Shaping a minibinder against hypoxanthine phosphoribosyltransferase

The starting design is a 71-residue minibinder with three helices, modeled against hypoxanthine phosphoribosyltransferase, a purine salvage enzyme, from Bacteroidota.

Target sequence: MEPRTVTLHDCDFDTYICEEEIIAHITMMGEQLDKDYADKNPLFLAVLNGSFMFAADLMKRISIASEISFIRLSSYKDMQSTGTVKEILGLSEEVKGRHVVVLEDIVDTGHTVHGLLQQLEAKEPASLEVATLLLKPDCLQHDLKIRYVAKSIPNDFVVGYGLDYNGLGRNLRDIYKIVS

Starting binder: NEYEEEEKRKLKEFEEALEKYKKAKEEGDEEAAEKYKKKLKNAMLKTPRGGLAAYFKKAYGEILEEAAKQQ

This is the structural model for those sequences.
Amino acid sequence: MEPRTVTLHDCDFDTYICEEEIIAHITMMGEQLDKDYADKNPLFLAVLNGSFMFAADLMKRISIASEISFIRLSSYKDMQSTGTVKEILGLSEEVKGRHVVVLEDIVDTGHTVHGLLQQLEAKEPASLEVATLLLKPDCLQHDLKIRYVAKSIPNDFVVGYGLDYNGLGRNLRDIYKIVS
Amino acid sequence: NEYEEEEKRKLKEFEEALEKYKKAKEEGDEEAAEKYKKKLKNAMLKTPRGGLAAYFKKAYGEILEEAAKQQ
């Protein structure tokens, strides 16, 4: 049983979204993706590091033929200097002509996702969409349309289920919200 | 544009607080060091993901690591 409150470094966090609710949302999303991408062999692109739990649980709920690859986004300064998201791991598969779904743990301003989508669009995929576990709609910029959203939340700092506070908390099964 | 100007302002304020934090630590002024540490923490927690957040997290993370080593 996960504790109600956890301390990470110098902050306390209370349970906010339990594992059961997270899995229920992911199950519904998997069902919708199965329908939308039937016979399209979609390529899922999971954005490291935070999406690893979301991606793992989502792929368990995808019943159609599909592929997954992982990418790592560059720092803010790298994006400012190049205007594009810098790949560290590189894409292991050709994007051209593929039905691509980007997997994110959380989207707030959407700045990093926007840069990634621009880079991917330049590679001429057959389609390009985003699936995120969490969305902060009040923070969203760039007039982005996020097709698949498991849960919208207020502008609170959260950890757990892949999300961290300075390296800690990614392994928590629940999502926690900062108290202080 | 206003967005870029606000980011520049946030970055400048963060770096000024970071410099003052470092100076307070060097001088042994624990009260001032705690004041600026709180400012840095709040800036990091309130900054949206992406953009400045990675830089603020790294800078504050170094403060957390330094504090752990002092034990």
């Amino acid at each position: 049983m996960e504790p109600r409150t956890v301390t990470l470094h110098d902050c306390d966090f209370d349970t906010y979204i339990c594992e059961e609710e997270i899995i229920a949302h992911i199950t519904m999303m998997g069902e919708q993706l199965d329908k939308d991408y039937a016979d399209k062999n979609p390529l899922f692109l999971a954005v490291l590091n935070g999406s690893f739990m979301f991606a793992a649980d989502l792929m368990k709920r995808i019943s159609i033929a599909s592929e997954i690859s992982f990418i790592r986004l560059s720092s803010y300064k790298d994006m400012q200097s190049t205007g594009t998201v810098k790949e560290i791991l590189g894409l292991s598969e050709e994007v051209k002509g593929r039905h691509v779904v980007v997997l994110e743990d959380i989207v707030d301003t959407g700045h990093t996702v926007h840069g990634l989508l621009q880079q991917l669009e330049a590679k001429e995929p057959a389609s390009l969409e985003v699936a995120t576990l969490l969305l902060k709609p009040d923070c969203l910029q760039h007039d982005l349309k996020i097709r698949y959203v498991a849960k919208s939340i207020p502008n609170d700092f959260v950890v757990g289920y892949g999300l961290d506070y300075n390296g800690l908390g990614r392994n928590l099964r629940d999502i926690y919200k900062i108290v202080s | 544009n206003e967005y870029e100007e606000e980011e520049k302002r946030k970055l400048k304020e963060f770096e000024e607080a970071l410099e003052k934090y470092k100076k307070a630590k060097e001088e042994g002024d624990e009260e001032a060091a705690e004041k600026y540490k709180k400012k840095l923490k709040n800036a990091m927690l309130k900054t949206p993901r992406g953009g400045l957040a990675a830089y603020f997290k790294k800078a504050y993370g170094e403060i957390l690591e330094e504090a752990a080593k002092q034990q």

The binder's second and third helices lie against the target around D10, Y76, F157 and Y165. The loop between them reaches toward target residues E104 to T109, and the first helix touches target Q141.

All structures are modeled, and every statement about binding is a prediction computed from the modeled interface, not a measurement. Each design makes replacements in the reference, meaning the best binder so far, and is compared with it.

What does K41V do? Binder K41, in the second helix, forms a salt bridge with target D10 and hydrogen-bonds to its backbone. Prediction: computed binding goes down, and the model cannot place the binder reliably. Valine is short and uncharged, so losing the grip on D10 is a likely cause.

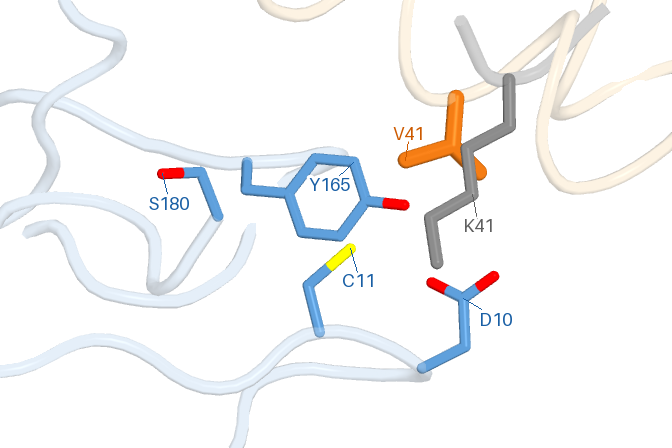
K41V near target D10, C11 and Y165, with the old side chain gray, the new one orange and target residues blue. Dashes in these pictures mark polar contacts in a single prediction; some don't hold up in repeat predictions, and the text doesn't count them.

How does P48T+Y60T fare? Binder P48 rests on target T109 from the loop, while Y60, in the third helix, hydrogen-bonds to target D10. Prediction: this design binds more weakly, with an uncertain position on the target. Threonine lacks both proline's rigidity and tyrosine's reach, and either loss could matter.

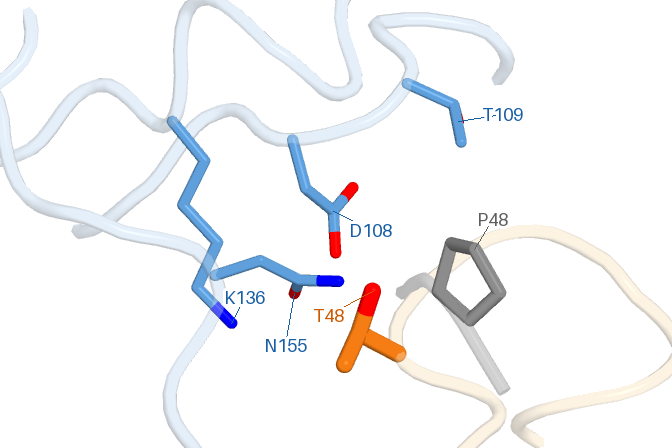
P48T overlaid on the reference pose, near target D108 and T109.

What about L64F? Binder L64, in the third helix, packs against target H9, D10 and N166. Prediction: affinity falls, and no dependable binding arrangement emerges. A rigid aromatic ring may fit this polar surface less easily than leucine does.

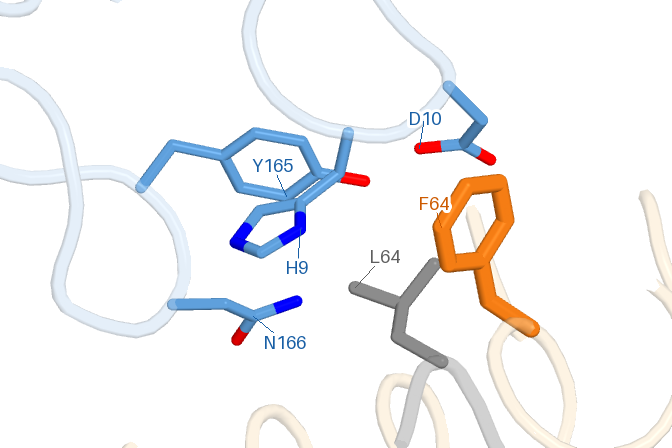
L64F beside target H9, D10, Y165 and N166.

What comes of M44S+L45Q? In the binder's second helix, M44 touches target Y165, and L45 sits on target F157 and I178. Prediction: computed binding drops, leaving the docking in doubt. Two polar side chains now stand where nonpolar ones covered a hydrophobic patch, which plausibly explains the loss.

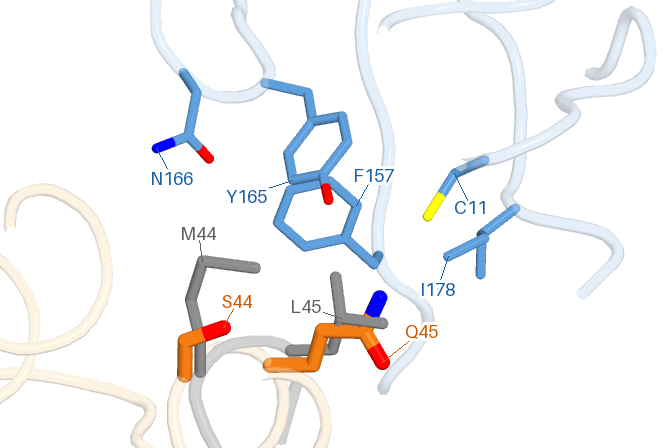
M44S+L45Q overlaid on the reference pose, with target F157, Y165 and I178.

How does E26A+K57Q compare? Binder E26, in the first helix, has no lasting target contact, and K57, in the third, hydrogen-bonds through its backbone to target N166. Prediction: affinity rises sharply, and this design becomes the reference.

Q57 hydrogen-bonds to the backbone of N166, a job that suits a neutral amide, while A26 stays off the target. Binder R49 trades its salt bridges with target E104 and D105 for packing on F157 and L163 and a hydrogen bond to the V158 backbone. Binder L64 loses touch with N166. Q57 seems the likelier contributor, but neither replacement is tested alone.

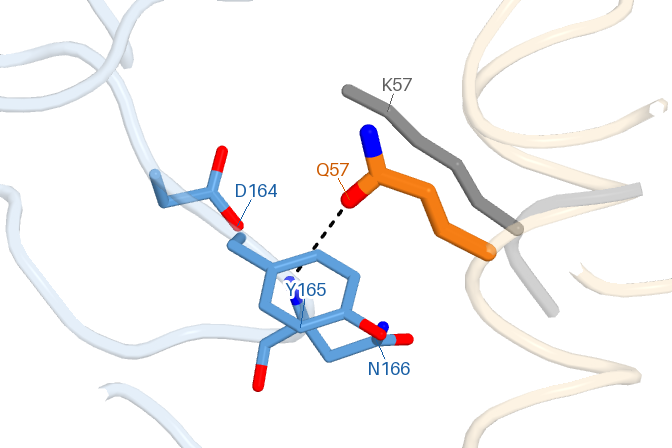
K57Q next to target D164, Y165 and N166.

What happens with Y3E+R49K? Binder Y3, in the first helix, now touches target H111. Binder R49 reaches from the loop to target I106, F157 and L163, bonds to the backbones of V158 and D164, and forms a salt bridge with D164. Prediction: the design binds more weakly.

E3 keeps H111 and adds a hydrogen bond to target H142. K49 pairs with target E104 and D105 and retains I106, but gives up the contacts from F157 to D164. Arginine's broad tip can donate several hydrogen bonds at once, so charge alone may not suffice here, though Y3E could share the blame.

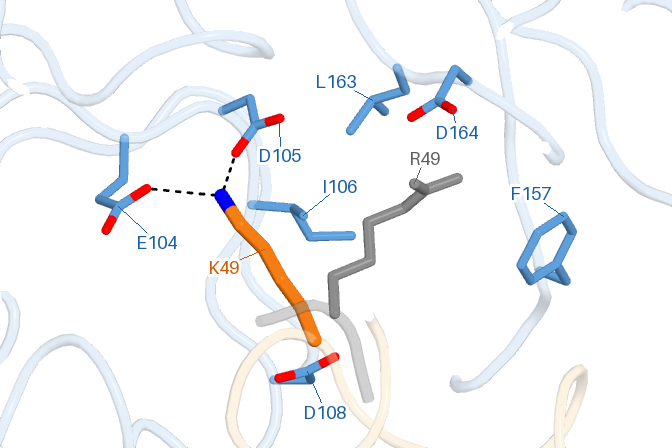
R49K among target E104, D105, I106, F157, L163 and D164.

Where does E7Q+L45K lead? Binder E7, in the first helix, packs against and hydrogen-bonds to target Y76, and L45 covers target F157 and I178. Prediction: computed binding goes down steeply. Q7 lets go of Y76, K45 keeps only I178, and binder R49 also leaves F157. A charge on the hydrophobic patch is probably costly, although the lost Y76 bond may contribute.

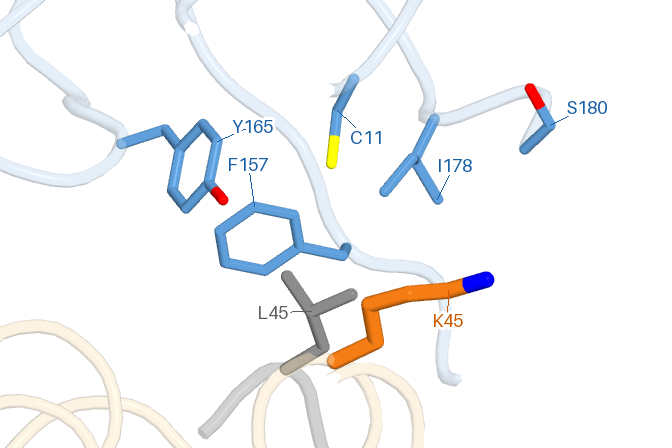
L45K facing target F157, Y165 and I178.

What does G51V change? Binder G51, at the start of the third helix, only grazes target Y76 and T112. Prediction: affinity holds about level, and the reference stays. V51 packs against Y76, but its branched side chain is poorly suited to helices, which may cancel the benefit.

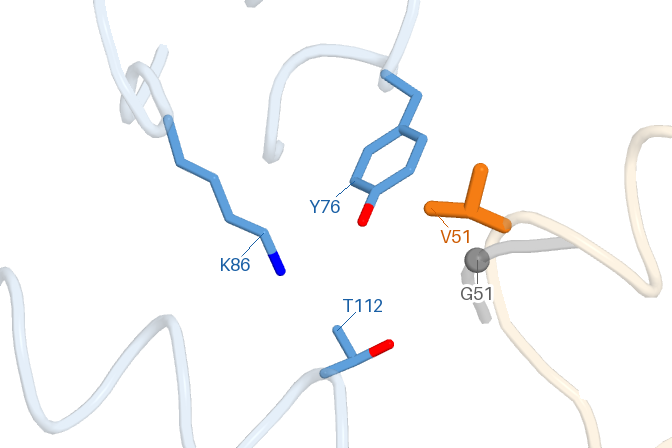
G51V near target Y76, K86 and T112.

And G51A? This replaces the same binder glycine, with its faint contact to target Y76 and T112. Prediction: the design binds more tightly and takes over as the reference.

A51 packs against target S75 and Y76, and binder Y60 settles against target D10. A few contacts fade, including the bond from binder K41 to the D10 backbone. A methyl group probably fills the gap while steadying the helix, without valine's awkward bulk.

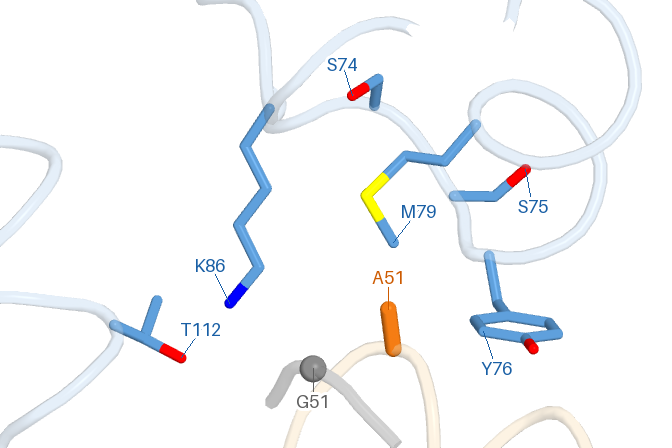
G51A beside target S74, S75, Y76 and T112.

Does K8R make a difference? Binder K8, in the first helix, makes no persistent contact with the target. Prediction: computed binding is essentially unchanged, so K8 stays. Arginine keeps the charge and likewise finds no partner.

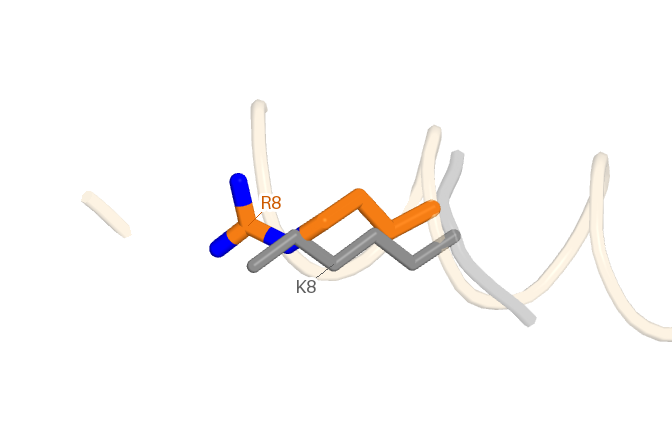
K8R, with no target residue close enough to draw.

What follows from Y60H+G61V? Binder Y60 packs against and hydrogen-bonds to target D10, and neighboring G61 just brushes target N166. Prediction: affinity falls sharply, and the binder's placement becomes unreliable. Histidine may be too short to reach D10, or valine may crowd the surface beside it.

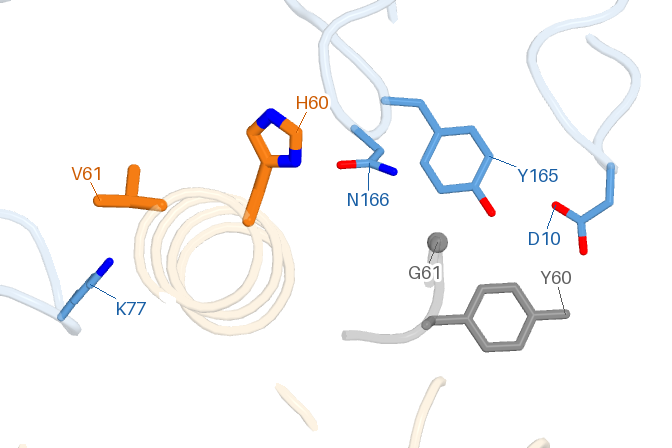
Y60H+G61V overlaid on the reference pose, near target D10, Y165 and N166.

How about N1H+Q57S? Binder N1, at the chain's start, skims target H111. Binder Q57 lies against target Y165 and N166 and hydrogen-bonds with the latter. Prediction: computed binding goes down.

H1 has no stable contact. S57 still hydrogen-bonds to N166 but loses the packing, and despite some new contacts elsewhere, binder Y60 stops packing on target D10. Serine is probably too small to stand in for glutamine, though N1H cannot be ruled out.

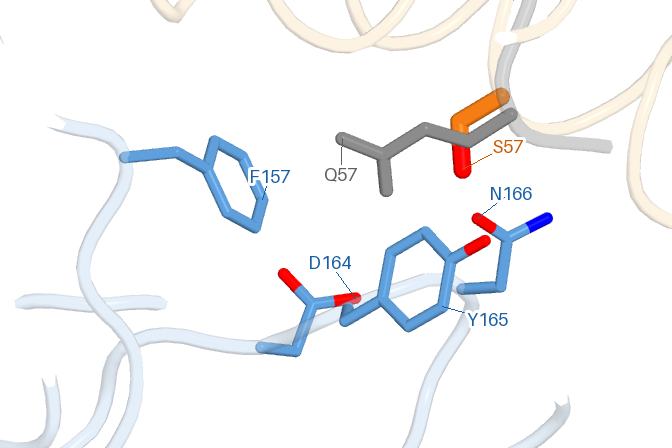
Q57S with target D164, Y165 and N166.

What is the effect of G61Q? Binder G61, in the third helix, has only a glancing contact with target N166. Prediction: this design binds more weakly. Yet Q61 hydrogen-bonds to target H9 and Y165 and packs against H9 and N166. Binder Y60 loses its packing on target D10, suggesting that added bulk disturbs a more valuable neighbor.

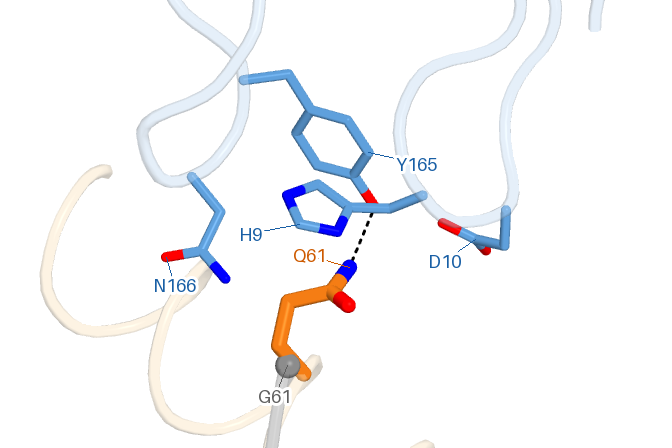
G61Q among target H9, D10, Y165 and N166.

What does M44A+A67E bring? Binder M44 leans on target Y165, while A67, late in the third helix, stays clear of the target. Prediction: affinity rises, making this the new reference.

Neither new residue holds a target contact, but binder L45 now packs against Y165 too. Removing methionine may let the leucine settle more fully onto the patch, although A67E could also contribute. Since methionine is dispensable, L45Q looks the likelier problem in M44S+L45Q.

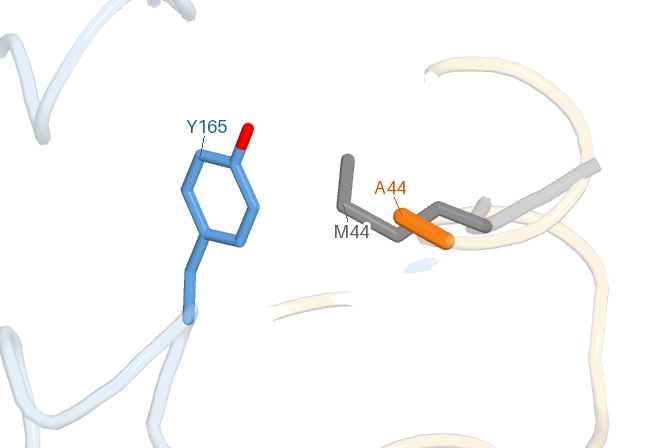
M44A next to target Y165.

How does Y60K turn out? Binder Y60 meets target D10 through both packing and a hydrogen bond. Prediction: computed binding drops heavily, and the model finds no trustworthy docking. Lysine could in principle pair with aspartate, so the result suggests that tyrosine's ring and hydroxyl matter more here than opposite charge.

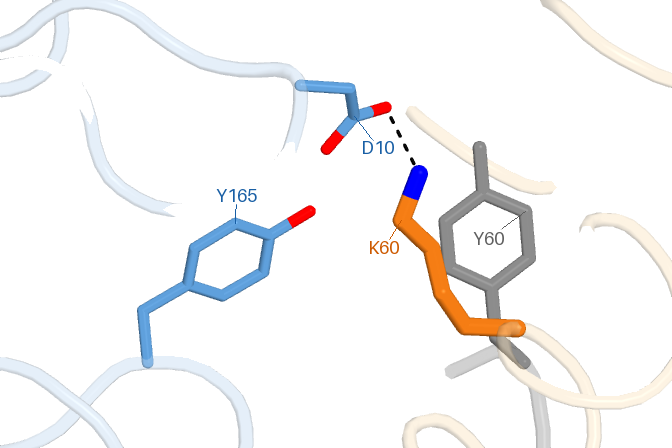
Y60K near target D10 and Y165.

What about A54D+K58E? In the binder's third helix, A54 has no regular target contact, and K58 lightly touches target N166. Prediction: affinity stays about the same, as does the reference. D54 finds no partner and E58 remains marginal, so these positions seem to tolerate negative charge.

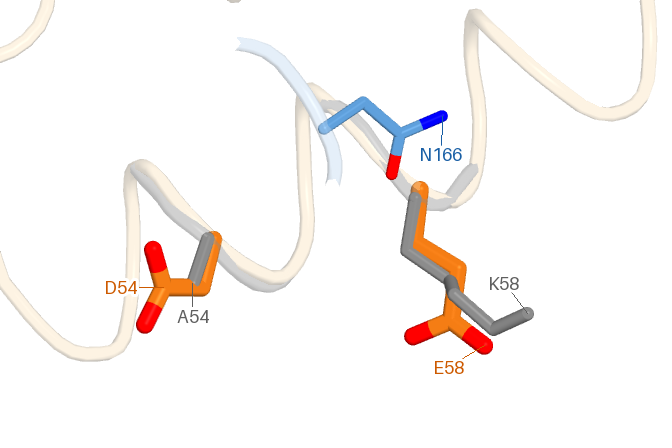
A54D+K58E with target N166.

What does L52W+Q57W do? Binder L52, in the third helix, rests against target Y76, and Q57 engages target Y165 and N166. Prediction: the design binds much more weakly, with no reliable placement. Either tryptophan may be too large for its site, and W57 also removes the amide suited to bonding with the N166 backbone.

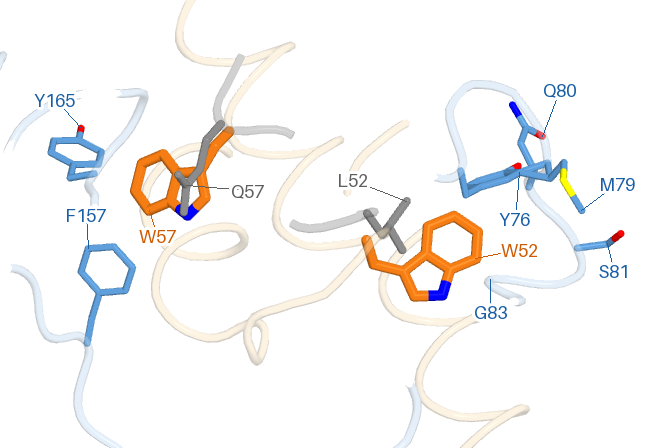
L52W+Q57W near target Y76, M79, F157 and Y165.

The best design overall carries E26A+M44A+G51A+K57Q+A67E. It is predicted to bind far more tightly than the starting design, and its interface is modeled with confidence.

Final binder: NEYEEEEKRKLKEFEEALEKYKKAKAEGDEEAAEKYKKKLKNAALKTPRGALAAYFQKAYGEILEEEAKQQ

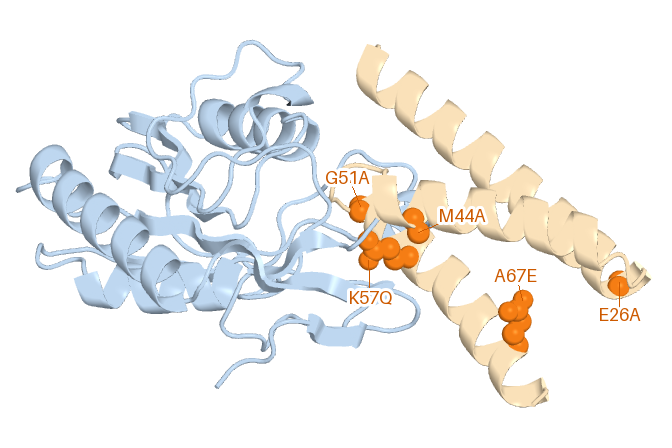
The final complex, with the target pale blue, the binder pale orange and side chains that differ from the start as orange spheres.

For this target, the predictions favor a lysine at binder position 41 and a tyrosine at 60 to hold target D10, with L64 alongside. They favor leucine at 45 on the hydrophobic patch of target F157, Y165 and I178, with room for a small alanine at 44. Target Y76 is met by binder L11, L52, Y55 and A51, where alanine does better than glycine or valine.

On evidence from paired replacements, the predictions also favor glutamine at binder position 57 for target Y165 and N166, arginine at 49 for target V158, L163 and D164, and proline at 48 against target T109. They argue against polar or charged side chains at 45, replacing Y60, enlarging G61, and bulky aromatics at 64 or at 52 and 57 together. Binder positions 8, 54 and 58 appear more forgiving.